# Shaping a minibinder against a PemK-like protein

This site on a PemK-like protein poses a problem of mixed chemistry. A short helical stretch presents an isoleucine and two tyrosines among asparagines, with lysines on a nearby loop, so a binder has to cover greasy surface while accommodating the polar groups beside it.

Target sequence: MVESKKEHKCKREIKIKAYDIVTVDFGDVPIGSEQGGIRPAVVIQNNIGNYYSPTTIVLPLTSQKKSLKQPTHVLLKSEFISALTEDSIVLGEAVRQVDKSRILDYRGKITDKKYKQQIYNAYICNIEGVSE

Starting minibinder, 71 residues: GKKMTEEEMLEELKKLAKEYMEEMKKGNFKKARKLMEAMNDIFNDLIENSKNSEEYFEEFRAEFPDFPFFQ

The predicted pose of the binder on its target:
Amino acid sequence: MVESKKEHKCKREIKIKAYDIVTVDFGDVPIGSEQGGIRPAVVIQNNIGNYYSPTTIVLPLTSQKKSLKQPTHVLLKSEFISALTEDSIVLGEAVRQVDKSRILDYRGKITDKKYKQQIYNAYICNIEGVSE
Amino acid sequence: GKKMTEEEMLEELKKLAKEYMEEMKKGNFKKARKLMEAMNDIFNDLIENSKNSEEYFEEFRAEFPDFPFFQ
Repeated sequence: MVESKKEHKCKREIKIKAYDIVTVDFGDVPIGSEQGGIRPAVVIQNNIGNYYSPTTIVLPLTSQKKSLKQPTHVLLKSEFISALTEDSIVLGEAVRQVDKSRILDYRGKITDKKYKQQIYNAYICNIEGVSE
Repeated sequence: GKKMTEEEMLEELKKLAKEYMEEMKKGNFKKARKLMEAMNDIFNDLIENSKNSEEYFEEFRAEFPDFPFFQ
């Protein structure tokens, strides 16, 4: 018998923060090259947004081999990140806004500033700049 | 000083939010971005170090209903 009142671990209090690694359900039917299914993702929304918004912004991770020559791909070594069971690549080009209800579990966080900077740049390089 | 009380941090957060909203209305987006960065620093400090952060953040939300991210 399952207690329906507690289906979510820390239901109303899954507190997500920037650079957390979470398990996200991206949905069953990706179109084309979109990322789908249940997979880890890194949160890149700032913590004001993470506190107040029902949504957050994530980059999915994949364990599939992807070119590391592509500047939007960031290799995360599992030996340095306990949230990962295997080396994973952050897909900076695959940004997704998700409702927090898609977040199934907290896996850990990235604490290394160099990884955070690499992830930030891997996302930002997709954005067309505008000169002032 | 360097060490603000939690009450001083909340007041600084509110001051920065007011300035942020004004600069956004003026189209001064570079300055607004710097103001948001400063707000993120205070917000992160309160999240990590304050037992009263939820009360502060509800007070903040009430004072700035048009601030981004509220839904």

All structures and outcomes here are computational predictions, untested by experiment.

In the starting model, the binder's second and third helices lie against target N46 to Y52, and its C-terminal loop makes a backbone hydrogen bond with target S53. Each candidate changes one binder residue in the parent sequence, meaning the best design so far.

## F43Y

Binder F43, on helix 2, nestles among target N47, I48, Y51 and Y52, and tyrosine adds a hydroxyl to its ring. The modelled interface deteriorates sharply. The binder can no longer be placed reliably, perhaps because the hydroxyl finds neither room nor a partner.

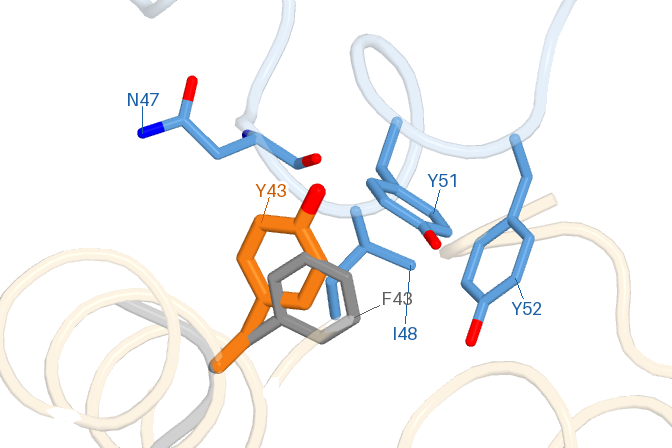
F43Y overlaid on the parent's pose, with the old side chain gray, the new one orange, and target N47, I48, Y51 and Y52 blue. The close-ups each come from a single predicted structure, whose polar contacts are dashed; only those that persist from model to model count as bonds in the text.

## F43L

Leucine replaces the same ring between target N47, I48, Y51 and Y52. The change is predicted to be damaging. No dependable binding arrangement emerges, suggesting that a smaller, branched hydrophobe cannot reproduce the ring's fit.

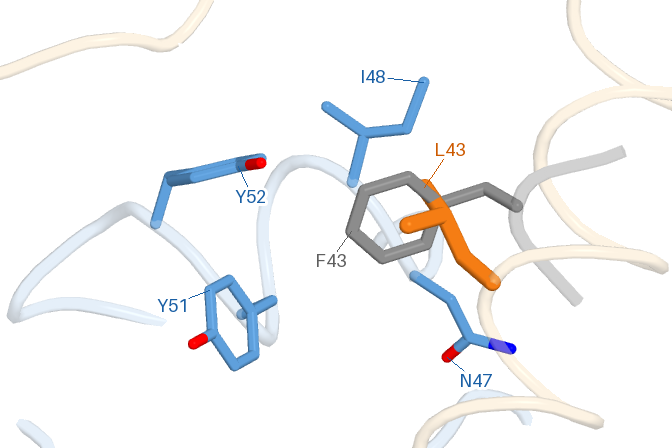
F43L beside target N47, I48, Y51 and Y52.

## K15R

The binder's own K15, on helix 1, has no persistent target contact and becomes arginine. This is predicted to be tolerated, without benefit, so the parent sequence stays. Arginine is similarly unengaged, as suits a position away from the site, although a salt bridge appears elsewhere between binder E54 and target K15.

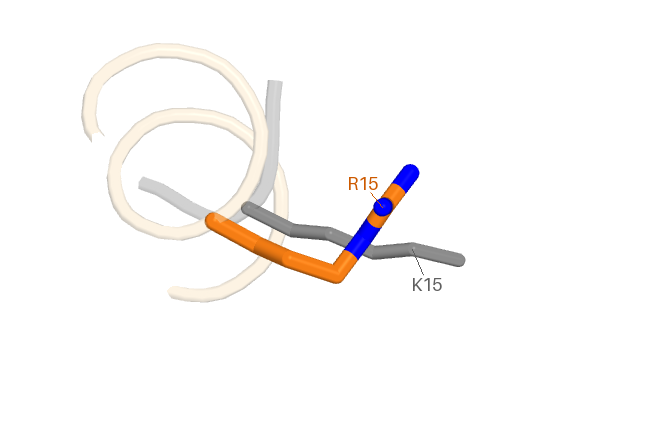
Binder K15R, with no target residue near enough to draw.

## E54K

On helix 3, binder E54 only grazes target K15 and Y51, and lysine reverses its charge. The predicted effect is negative. The binder's placement becomes uncertain, plausibly because a positive charge now faces target K15.

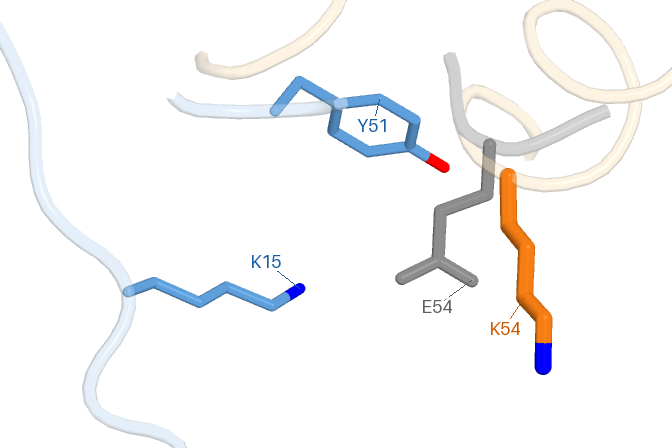
E54K near target K15 and Y51.

## F70Q

Binder F70, in the C-terminal loop, rests against target Y52 and is exchanged for glutamine. The modelled interface improves greatly, and F70Q enters the parent sequence.

Q70 still lies against Y52. On helix 3, binder E54 gains a salt bridge to target K15 and binder E58 a hydrogen bond to target Y51, while binder N40 and F57 lose their packing against target I48 and Y52, respectively. A slimmer, polar side chain may let helix 3 settle differently, though the contact at position 70 does not itself explain the gain.

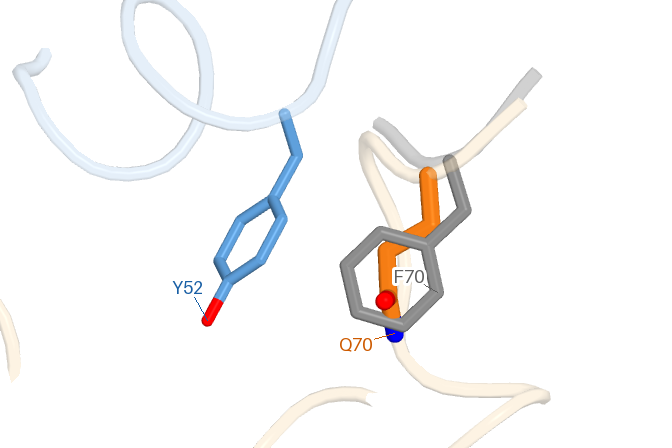
F70Q next to target Y52.

## F43N

This candidate puts a small amide where binder F43 meets target N47, I48, Y51 and Y52. It is expected to hurt badly. The model finds no convincing complex, probably because asparagine cannot cover the nonpolar surface that the ring buries.

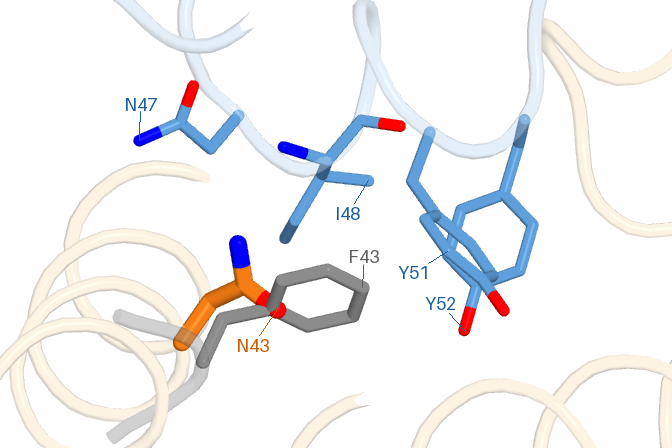
F43N among target N47, I48, Y51 and Y52.

## E58Y

Binder E58, which hydrogen-bonds to target Y51, becomes tyrosine. The modelled interface deteriorates. Y58 makes no lasting contact, and binder F69, Q70 and Q71 lose their packing against target G49, Y52 and P54, respectively. Losing the hydrogen bond may shift the binder enough to loosen its tail.

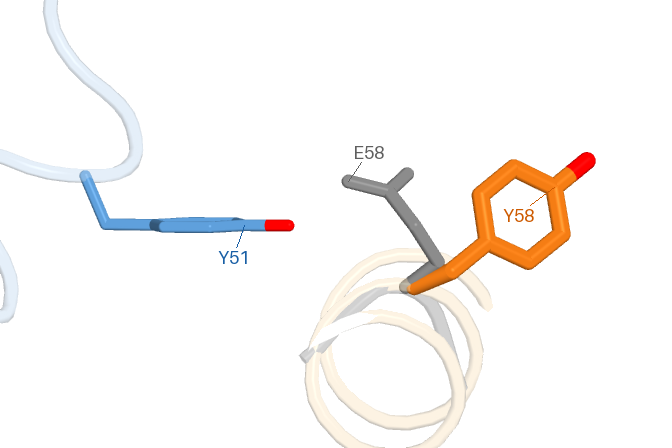
E58Y beside target Y51.

## Q71Y

The binder's terminal Q71 hydrogen-bonds to target S53 and leans on target P54. Changing it to tyrosine has an essentially neutral predicted effect, and the change is not kept. Y71 finds no stable partner, while binder F69 and Q70 slip off target G49 and Y52. The terminal glutamine's contacts therefore seem dispensable.

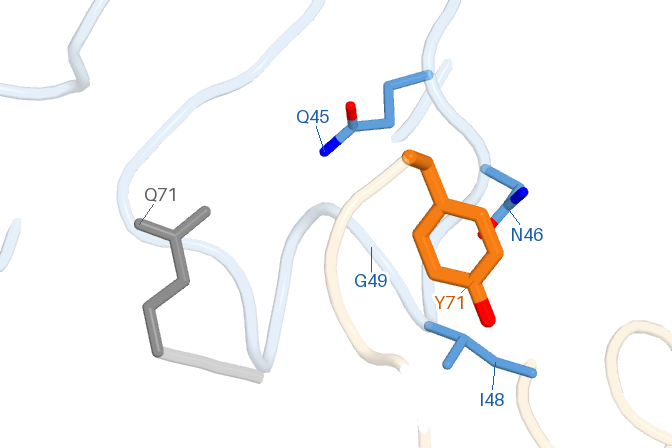
Q71Y, with the parent overlaid on the new pose, near target Q45, N46, I48 and G49.

## R61W

Binder R61, on helix 3, lies against target Y52, and this candidate substitutes tryptophan. The change is expected to hurt. W61 keeps the Y52 contact and also reaches target R12, but the salt bridge from binder E54 to target K15 disappears. The bulky ring may nudge the helix at a cost that extra packing cannot repay.

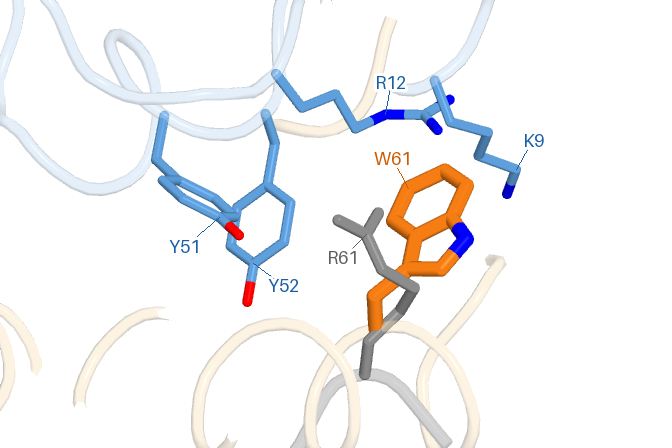
R61W with target K9, R12, Y51 and Y52.

## F43W

Tryptophan enlarges the ring that binder F43 sets against target N47, I48, Y51 and Y52. The predicted effect is strongly negative, and no trustworthy docking remains. With tyrosine, leucine and asparagine also disfavored, this niche appears to need phenylalanine's particular size and nonpolar shape.

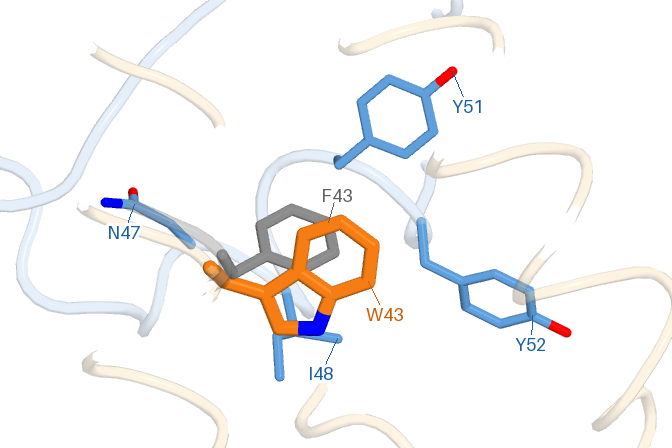
F43W against target N47, I48, Y51 and Y52.

## E54I

Binder E54, salt-bridged to target K15 in the parent sequence, becomes isoleucine. This is predicted to be severely damaging. The binder loses any well-defined position. Isoleucine and lysine both remove the carboxylate, so charge pairing with target K15 probably helps to orient helix 3.

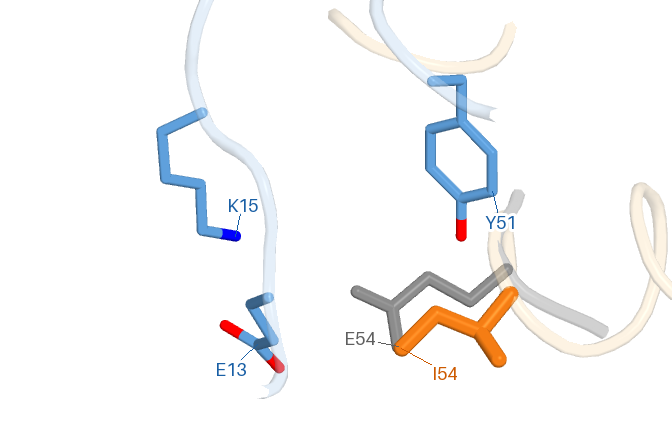
E54I near target E13, K15 and Y51.

## F69Y

In the binder's tail, F69 covers target I48 and G49, and tyrosine extends it by a hydroxyl. The change is predicted to be advantageous and joins F70Q in the parent sequence.

Y69 preserves that packing and adds a hydrogen bond to target N46. Nearby, binder N40 regains contact with target I48 as binder M39 loses it. The likely difference from F43Y is that this hydroxyl has a polar partner within reach.

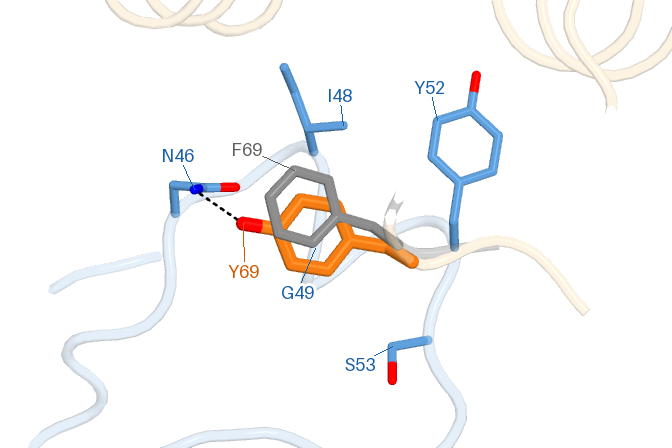
F69Y with target N46, I48, G49, Y52 and S53.

## E58D

Binder E58 now both hydrogen-bonds to target Y51 and rests against it. Shortening it to aspartate has a negative predicted effect. D58 retains the hydrogen bond without the packing, and a new salt bridge from binder K30 to target E132 does not compensate. Glutamate's reach seems to matter.

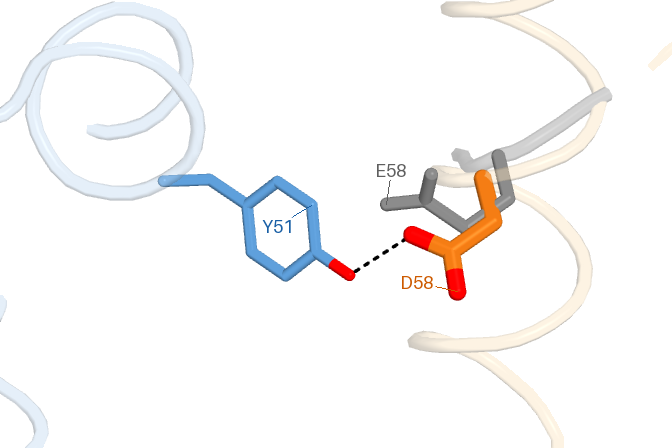
E58D next to target Y51.

## R61K

Lysine keeps the charge of binder R61, which contacts target Y52. The modelled interface deteriorates. K61 still meets Y52, but binder N40 and E58 lose their packing against target I48 and Y51. Taken with R61W, this suggests that arginine's flat, charged tip supports the surrounding geometry better than charge or a ring alone.

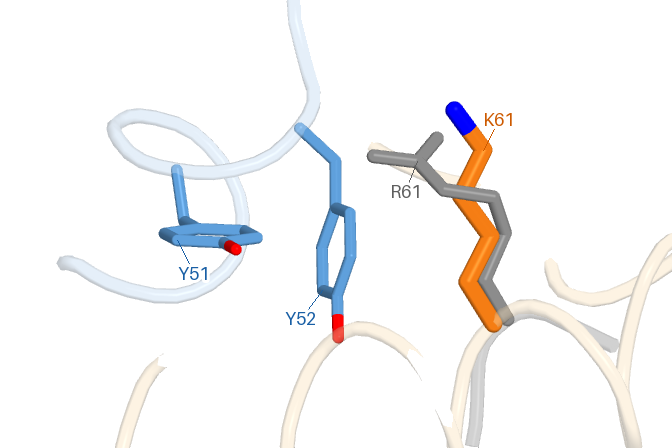
R61K beside target Y51 and Y52.

## E58Q

Glutamine offers the length of binder E58 without its charge, at the point where it hydrogen-bonds to and lies against target Y51. The change is predicted to be damaging. Q58 merely brushes Y51, which now hydrogen-bonds to binder E54. Across the changes at position 58, Y51 appears to prefer a carboxylate held at glutamate's distance.

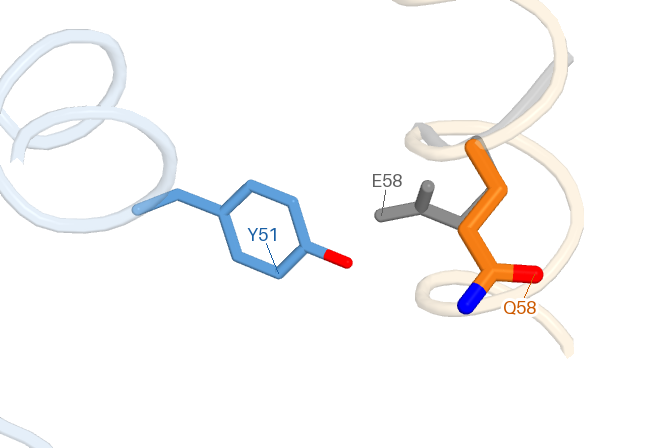
E58Q near target Y51.

## N40L

Binder N40, on helix 2, sits against target N46 and I48, and leucine is a nonpolar replacement of similar size. It is expected to help, and is carried forward.

L40 touches the same residues, and binder M39 returns to target I48, although binder E58 keeps only its hydrogen bond to target Y51. Leucine probably gives I48 a better hydrophobic cover, and its greater helix propensity may also contribute.

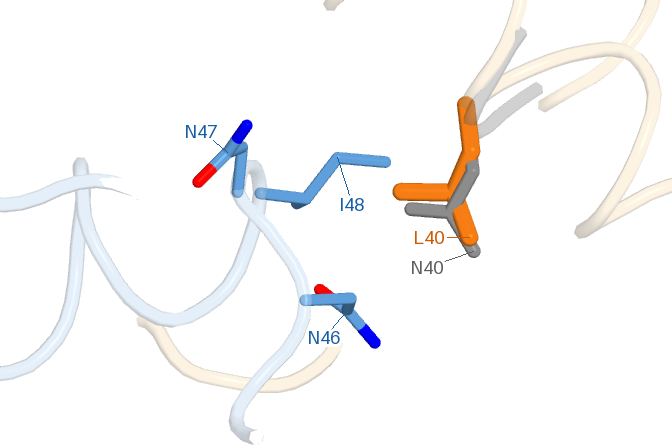
N40L with target N46, N47 and I48.

## N40L/F69Y/Q70 together

The best design of the run carries N40L/F69Y/F70Q. Its interface is confidently predicted and greatly improved over the starting model.

Final sequence: GKKMTEEEMLEELKKLAKEYMEEMKKGNFKKARKLMEAMLDIFNDLIENSKNSEEYFEEFRAEFPDFPYQQ

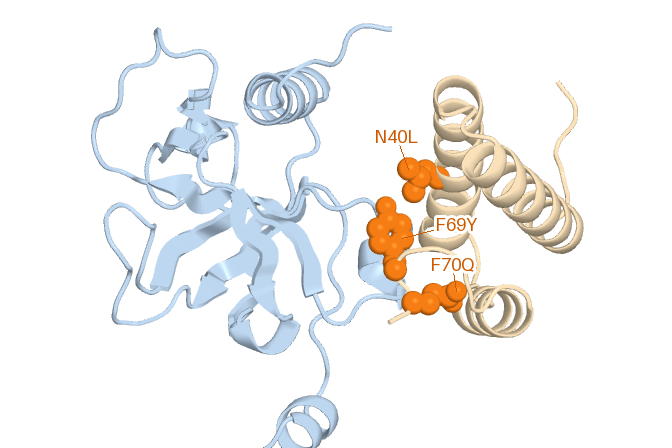
The whole final complex, with the target pale blue, the binder pale orange and the side chains of N40L/F69Y/F70Q as orange spheres.

The predictions favor a closely fitted nonpolar center on helix 2. Binder position 43 needs phenylalanine against target N47, I48, Y51 and Y52, with leucine at 40 joining M39 over target I48. Alongside, binder N44 hydrogen-bonds to target N47 and binder I47 meets target K17 and N47, though neither is varied here.

On helix 3, they favor glutamate at 54 for target K15, glutamate at 58 for target Y51, and arginine at 61 for target Y52. Binder F57 and F60 also engage these tyrosines but remain untested. In the tail, tyrosine at 69 reaches target N46, and glutamine at 70 is much preferred to phenylalanine. Binder positions 15 and 71 seem permissive, on the evidence of one change each.

The models argue against resizing position 43 or making it polar, removing either helix 3 carboxylate, shortening position 58, and putting lysine or tryptophan at 61. What they favor at this site is a snug hydrophobic center, ringed by polar side chains with the charge and reach to meet their partners.